Glu79 and its neighbours: an antibody Fv against a bacterial acylphosphatase

What stands out on this face of the target? Glu79, an acidic residue in a loop, where three side chains of one antibody loop converge. The target is a bacterial acylphosphatase, a small enzyme that cleaves acyl phosphates. Every structure and every effect on binding described here comes from a prediction model, not from a laboratory test.

The target's sequence: MKQVYLLVSGFVQGVGYRAFVRREAEKLGLTGWVRNLSDNRVEVVVQSSDKKTLEKFVKICEKGPFLAEVRDTAIEWQEPSETFSEFEQKPSV

The starting antibody, heavy then light variable domain: VH: QVQLKQSGPGLVQPSQSLSITCTVSGFSLSKFNIHWVRQSPGKGLEWLGVIYGNGKKRYNTPFTSRLSINKDNSKSQVFFKMNSLQSNDTAIYYCARGHEPGKNTPAYWGQGTLVTVSA VL: DILLTQSPVILSVSPGERVSFSCRASQSVRMFLHWYQQRTNGSPRLLIKYILQKIDGIPSRFSGSGSGTDFTLSINSVESEDIADYYCQQHNDKPYTFGAGTKLELK

Residues are numbered sequentially along each chain shown, not by an antibody scheme.

How does the starting design sit on the target? In CDR-H2, heavy Tyr52, Asn54 and Lys56 all meet the target's Glu79. In CDR-H3, heavy Glu100 pairs with the target's Arg35, Lys103 with its Glu43, and Asn104 hydrogen-bonds to its Glu76. The light chain covers the strands: Arg30 pairs with the target's Asp72, while Met31, Phe32 and Tyr50 lie over a greasier patch that includes Tyr5, Leu7 and Ala74. Each step below tests a substitution on the working design, the best found so far.

1. Heavy Gly102, in CDR-H3, lies near the target's Gln78 and Ser81 but has no side chain to offer them. Does the G102F variant outperform the starting design at binding? Yes, it is predicted to outperform it, and it becomes the working design. Phe102 now rests against the target's Val45 and Gln78, while light Met31 gives up its contact with Arg41. The likely reason is that a large aromatic ring buries surface that glycine leaves bare.

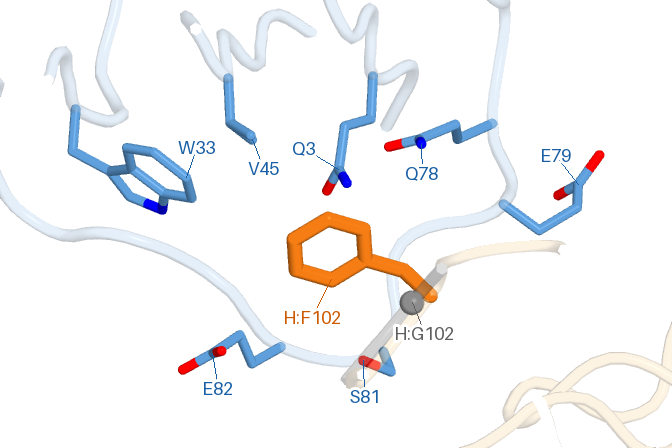
Heavy G102F, with the old side chain in gray, the new one in orange and target residues, including Val45, Gln78 and Ser81, in blue. Dashes in these pictures mark polar contacts in a single prediction; a bond that most other predictions lack is treated as absent in the text.

2. Heavy Tyr52, in CDR-H2, leans on the target's Glu79, and light Tyr96, in CDR-L3, only grazes Glu76. Would heavy Y52N together with light Y96S be a gain or a loss for binding to the target? A loss, by the model's estimate, so the working design stays. Asn52 still lies against Glu79, but Ser96 has no steady contact with the target. Both substitutions trade a large aromatic side chain for a small polar one, which probably covers less surface; the pair cannot show which change matters more.

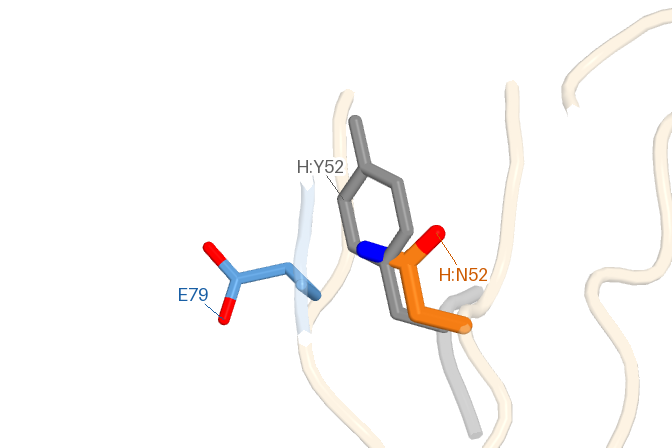
Heavy Y52N beside the target's Glu79.

3. Heavy Asn104, in CDR-H3, hydrogen-bonds to the target's Glu76, and light Tyr96 sits at the edge of that same residue. Could heavy N104G with light Y96F cost the binder some of its grip on the target? Yes, the predicted grip loosens greatly, and the pair is dropped. The model finds no reliable placement for this variant, so there are no new contacts to read. Glycine has no side chain with which to bond to Glu76, a plausible part of the loss, though Y96F came along and may share in it.

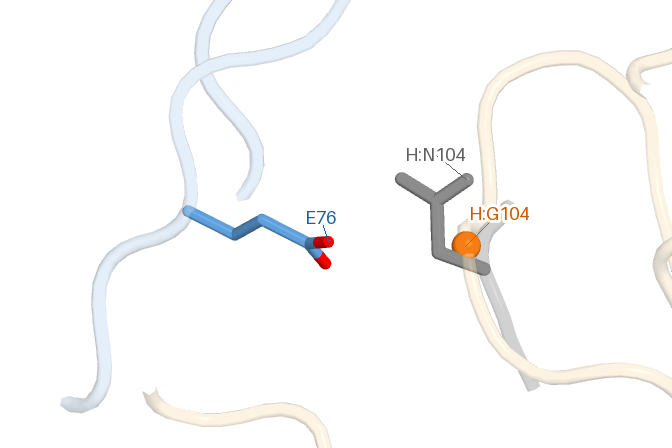
Heavy N104G beside the target's Glu76.

4. Heavy Asn54, in CDR-H2, hydrogen-bonds to the target's Glu79. Does the N54D variant outperform the working design at binding? No, it is predicted to underperform by a wide margin, and Asn54 stays. Again the model gives no trustworthy pose. Aspartate is close to asparagine in size but carries a negative charge, so repulsion from the acidic Glu79 is the likely trouble.

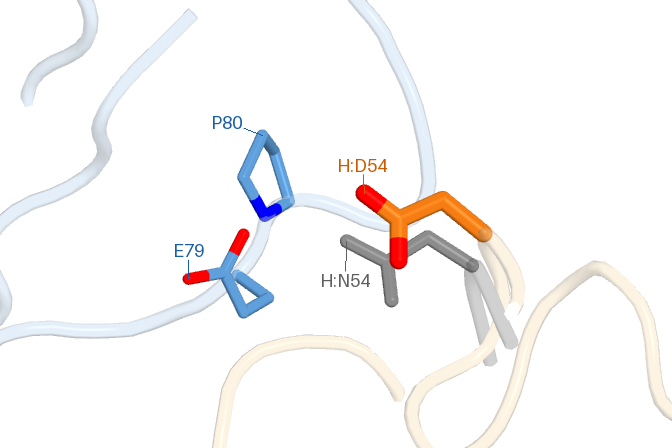
Heavy N54D near the target's Glu79 and Pro80.

5. In CDR-H3, heavy Pro101 lies at the margin of the target's Ser81, and Phe102 rests on Val45 and Gln78. Would P101V together with F102I be a gain or a loss for binding to the target? A loss is predicted, and neither substitution is kept. The loop finds new partners: Val101 reaches the target's Tyr5 and Trp33 and bonds to Gln78 through its backbone, while Ile102 touches Tyr5. Heavy Glu100, however, loses its salt bridge with Arg35, which may outweigh those gains. The two substitutions cannot be judged apart.

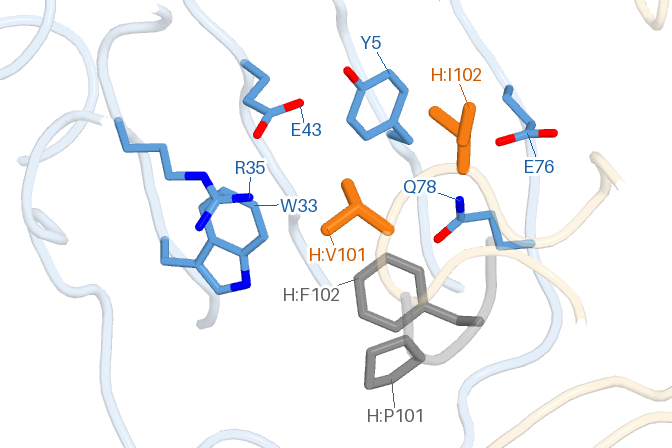
Heavy P101V and F102I, the old binder laid onto the new pose, with target residues including Tyr5, Trp33, Arg35 and Gln78.

6. Heavy Asn54 and its hydrogen bond to the target's Glu79 come up again, this time with a greasy replacement. Could N54L cost the binder some of its grip on the target? No, the grip is expected to stay about as before, and the working design is unchanged. Leu54 gives up the bond to Glu79 and settles against Pro80 and Ser81 instead. New nonpolar contact probably offsets the lost hydrogen bond, and leucine brings no charge to repel Glu79.

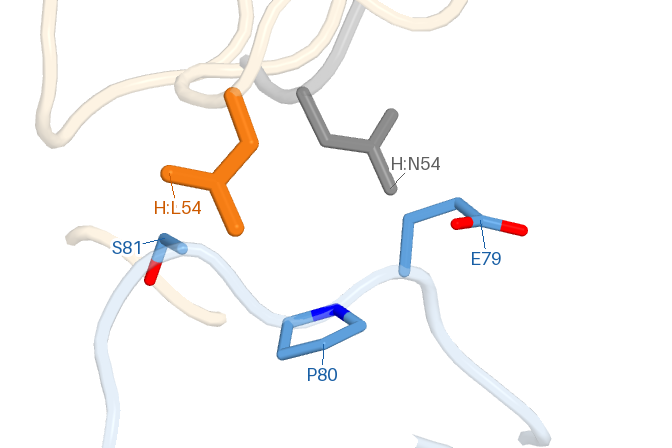
Heavy N54L with the target's Glu79, Pro80 and Ser81.

7. Light Arg30, in CDR-L1, forms a salt bridge with the target's Asp72, hydrogen-bonds to the backbone of Thr73 and lies against Ala74. Does the R30K variant outperform the working design at binding? Yes, it is predicted to outperform it, and Lys30 is carried forward. Lysine keeps the positive charge, the salt bridge with Asp72 and the contact with Ala74, but loses the bond to Thr73. These contacts do not explain why the variant comes out ahead; they show only that the charge pairing survives.

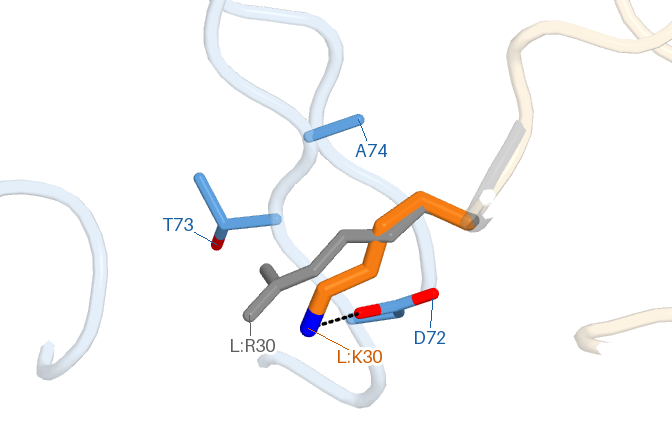
Light R30K with the target's Asp72, Thr73 and Ala74.

8. In CDR-L2, light Tyr50 covers the target's Tyr5 and Leu7 and bonds to Arg41 through its backbone, while Leu52 rests on Asp39 and Arg41. Would Y50F with L52T be a gain or a loss for binding to the target? Neither one: the prediction is roughly level, and the working design stays. Phe50 repeats every contact of Tyr50, and Thr52 replaces Leu52's packing with hydrogen bonds to Asp39 and Arg41. Position 50 seems to rely on its aromatic ring more than on its hydroxyl group.

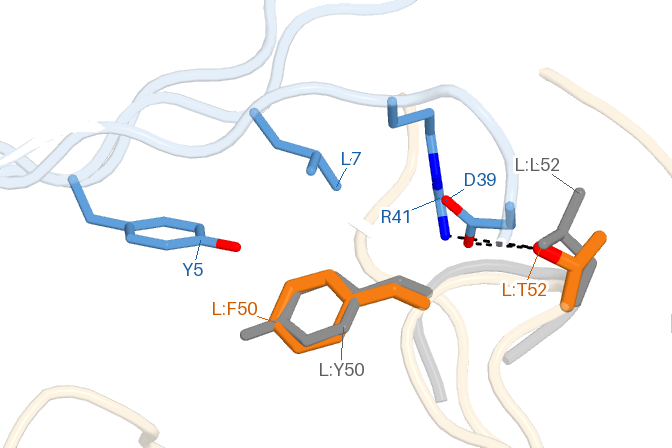
Light Y50F and L52T with the target's Tyr5, Leu7, Asp39 and Arg41.

9. Heavy Ser30, in CDR-H1, sits at the fringe of the target's Ser81, and light Leu52 still rests on Asp39 and Arg41. Could heavy S30D with light L52A cost the binder some of its grip on the target? Yes, the modelled grip loosens, and both are set aside. Asp30 remains at the fringe, while Ala52 hardly meets Asp39 or Arg41. Alanine is probably too small to replace leucine's contact and, unlike threonine, has no polar group to compensate, but a share of the loss may belong to S30D.

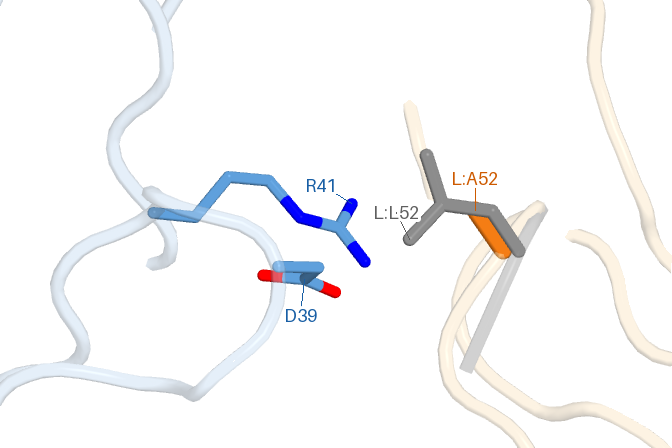
Light L52A with the target's Asp39 and Arg41.

10. Heavy Lys56, in CDR-H2, lies along the target's Glu79 and forms a salt bridge with it. Does the K56E variant outperform the working design at binding? No, it is predicted to underperform, and Lys56 remains. Glu56 still lies against Glu79, but the salt bridge is gone. Two negative charges now face each other where opposite charges once paired, which likely accounts for the loss.

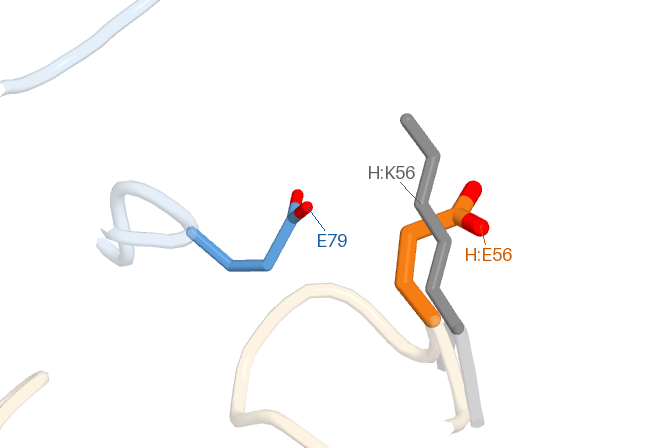
Heavy K56E beside the target's Glu79.

11. Heavy Glu100, in CDR-H3, forms a salt bridge with the target's Arg35, and its neighbour Pro101 lies just within reach of Ser81. Would E100P together with P101F be a gain or a loss for binding to the target? A loss, and a large one by prediction, so neither is kept. The model cannot place the variant dependably. Proline has no charge to offer Arg35, a likely contributor, though the effect of P101F cannot be separated out.

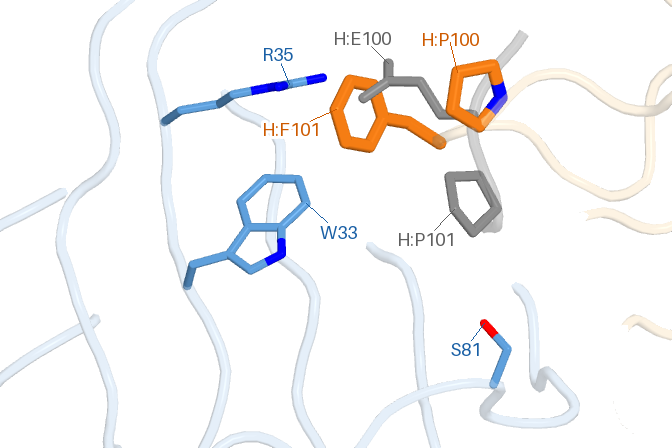
Heavy E100P and P101F, the variant laid onto the earlier design's pose, with the target's Trp33, Arg35 and Ser81.

12. Heavy Ser30, at the fringe of the target's Ser81, now changes alone. Could S30G cost the binder some of its grip on the target? No, the computed grip stays about as before, and the working design stands. Gly30 is just as peripheral as the serine was. A side chain that makes so little contact probably has little to lose.

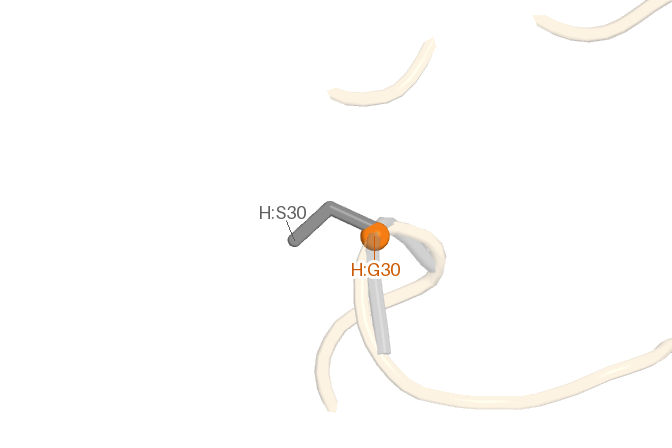
Heavy S30G, with no target residue close enough to be drawn.

13. Heavy Lys56 pairs with the target's Glu79, and heavy Lys103, in CDR-H3, pairs with Glu43 and hydrogen-bonds to Tyr5. Does the variant with K56N and K103R outperform the working design at binding? Yes, it is predicted to outperform it, and both substitutions are carried forward. Asn56 hydrogen-bonds to Glu79 while still lying against it, and nearby Asn54 gains a bond to the backbone of Pro80. Arg103 keeps the salt bridge with Glu43 but loses Tyr5 and comes close to the like-charged Arg35. The extra hydrogen bonds in CDR-H2 may help, but the pair leaves the credit undivided.

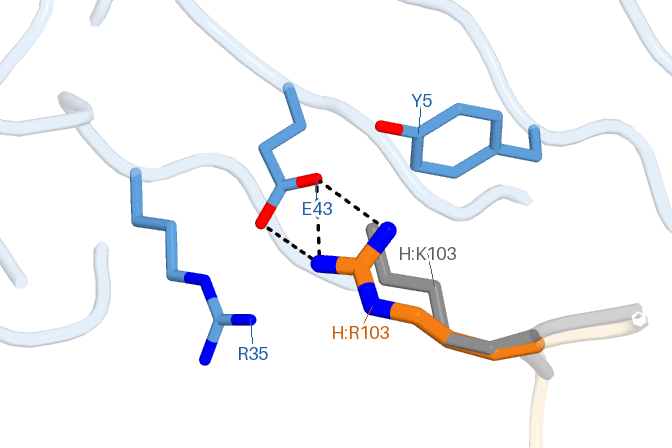
Heavy K103R with the target's Tyr5, Arg35 and Glu43.

14. Heavy Lys31, in CDR-H1, hydrogen-bonds to the target's Ser81 through its backbone. Would K31D be a gain or a loss for binding to the target? A loss, predicted to be large, and Lys31 stays. No dependable pose emerges. Since the listed bond does not use the side chain, it cannot explain the result by itself; a negative charge brought near a stretch that holds Glu79 and Glu82 is a possible cause.

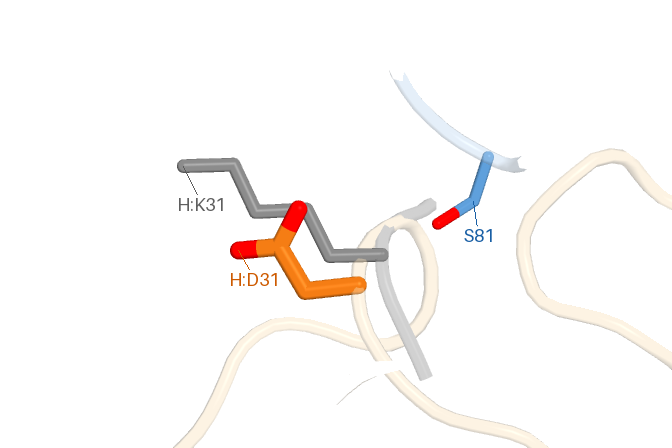
Heavy K31D, the variant laid onto the earlier design's pose, with the target's Ser81.

15. The same heavy Lys31, with its backbone bond to the target's Ser81, is now replaced by a neutral residue. Could K31T cost the binder some of its grip on the target? No, the grip is predicted to hold about level, and the working design is kept. Thr31 makes the same backbone bond, and heavy Pro101 gains contact with Glu82. A small neutral side chain probably leaves that bond undisturbed.

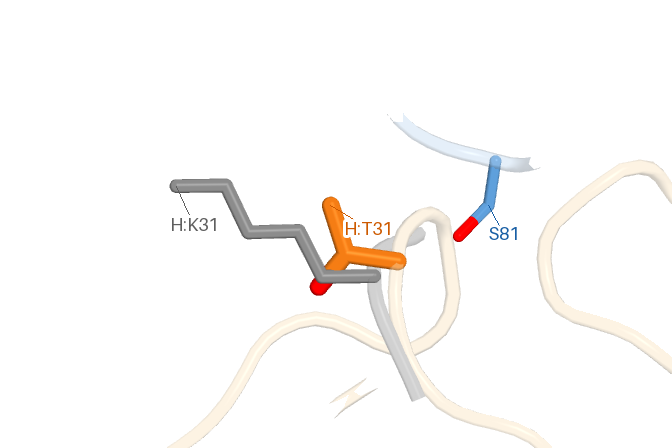
Heavy K31T with the target's Ser81.

16. Light Tyr50 covers the target's Tyr5 and Leu7 and bonds to Arg41 through its backbone, while light Gln53, also in CDR-L2, skims Asp39 and Arg41. Does the variant with Y50H and Q53S outperform the working design at binding? No, it is predicted to underperform, and the working design stays. His50 keeps Leu7 and the backbone bond but loses Tyr5, and Ser53 is as marginal as Gln53. On the heavy chain, Phe102 leaves Tyr5 and Trp33, and Ser30 takes over the backbone bond to Ser81 from Lys31. Histidine's smaller, more polar ring may suit the greasy patch less well, though Q53S changed too.

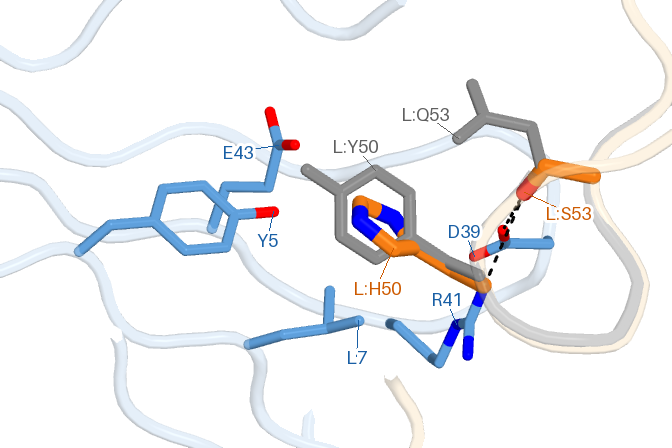
Light Y50H and Q53S with target residues including Tyr5, Leu7, Asp39 and Arg41.

Which design finishes best? The one carrying heavy G102F, K56N and K103R with light R30K, which is predicted to bind far better than the starting antibody.

The final antibody, heavy then light variable domain: VH: QVQLKQSGPGLVQPSQSLSITCTVSGFSLSKFNIHWVRQSPGKGLEWLGVIYGNGNKRYNTPFTSRLSINKDNSKSQVFFKMNSLQSNDTAIYYCARGHEPFRNTPAYWGQGTLVTVSA VL: DILLTQSPVILSVSPGERVSFSCRASQSVKMFLHWYQQRTNGSPRLLIKYILQKIDGIPSRFSGSGSGTDFTLSINSVESEDIADYYCQQHNDKPYTFGAGTKLELK

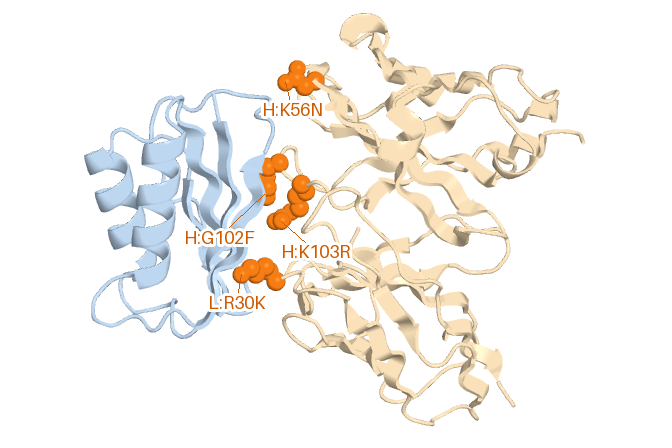
The whole final complex, with the target in pale blue, the binder in pale orange and the side chains that differ from the start as orange spheres.

What does this target want from a binder? Around Glu79, the predictions favor CDR-H2 side chains that are not acidic. Asparagine and leucine both serve at heavy 54, and lysine or asparagine at heavy 56, while an acid loses at either position. Heavy 31 accepts lysine or threonine but not aspartate.

In CDR-H3, the predictions favor an acid at heavy 100 facing Arg35, a basic residue at 103 facing Glu43, and asparagine at 104 facing Glu76. The evidence at 100 and 104 comes from paired substitutions, so it is less certain. At heavy 102, a large aromatic ring is favored over glycine; isoleucine fared worse, but only alongside P101V.

On the light chain, the predictions favor a positive charge at 30, with lysine ahead of arginine, although in the final model Lys30 keeps only its contact with Ala74. Position 50 suits tyrosine or phenylalanine, and position 52 leucine or threonine, with alanine probably too small. Light Met31, Phe32 and His91 also touch the target but were never varied, so their importance remains open.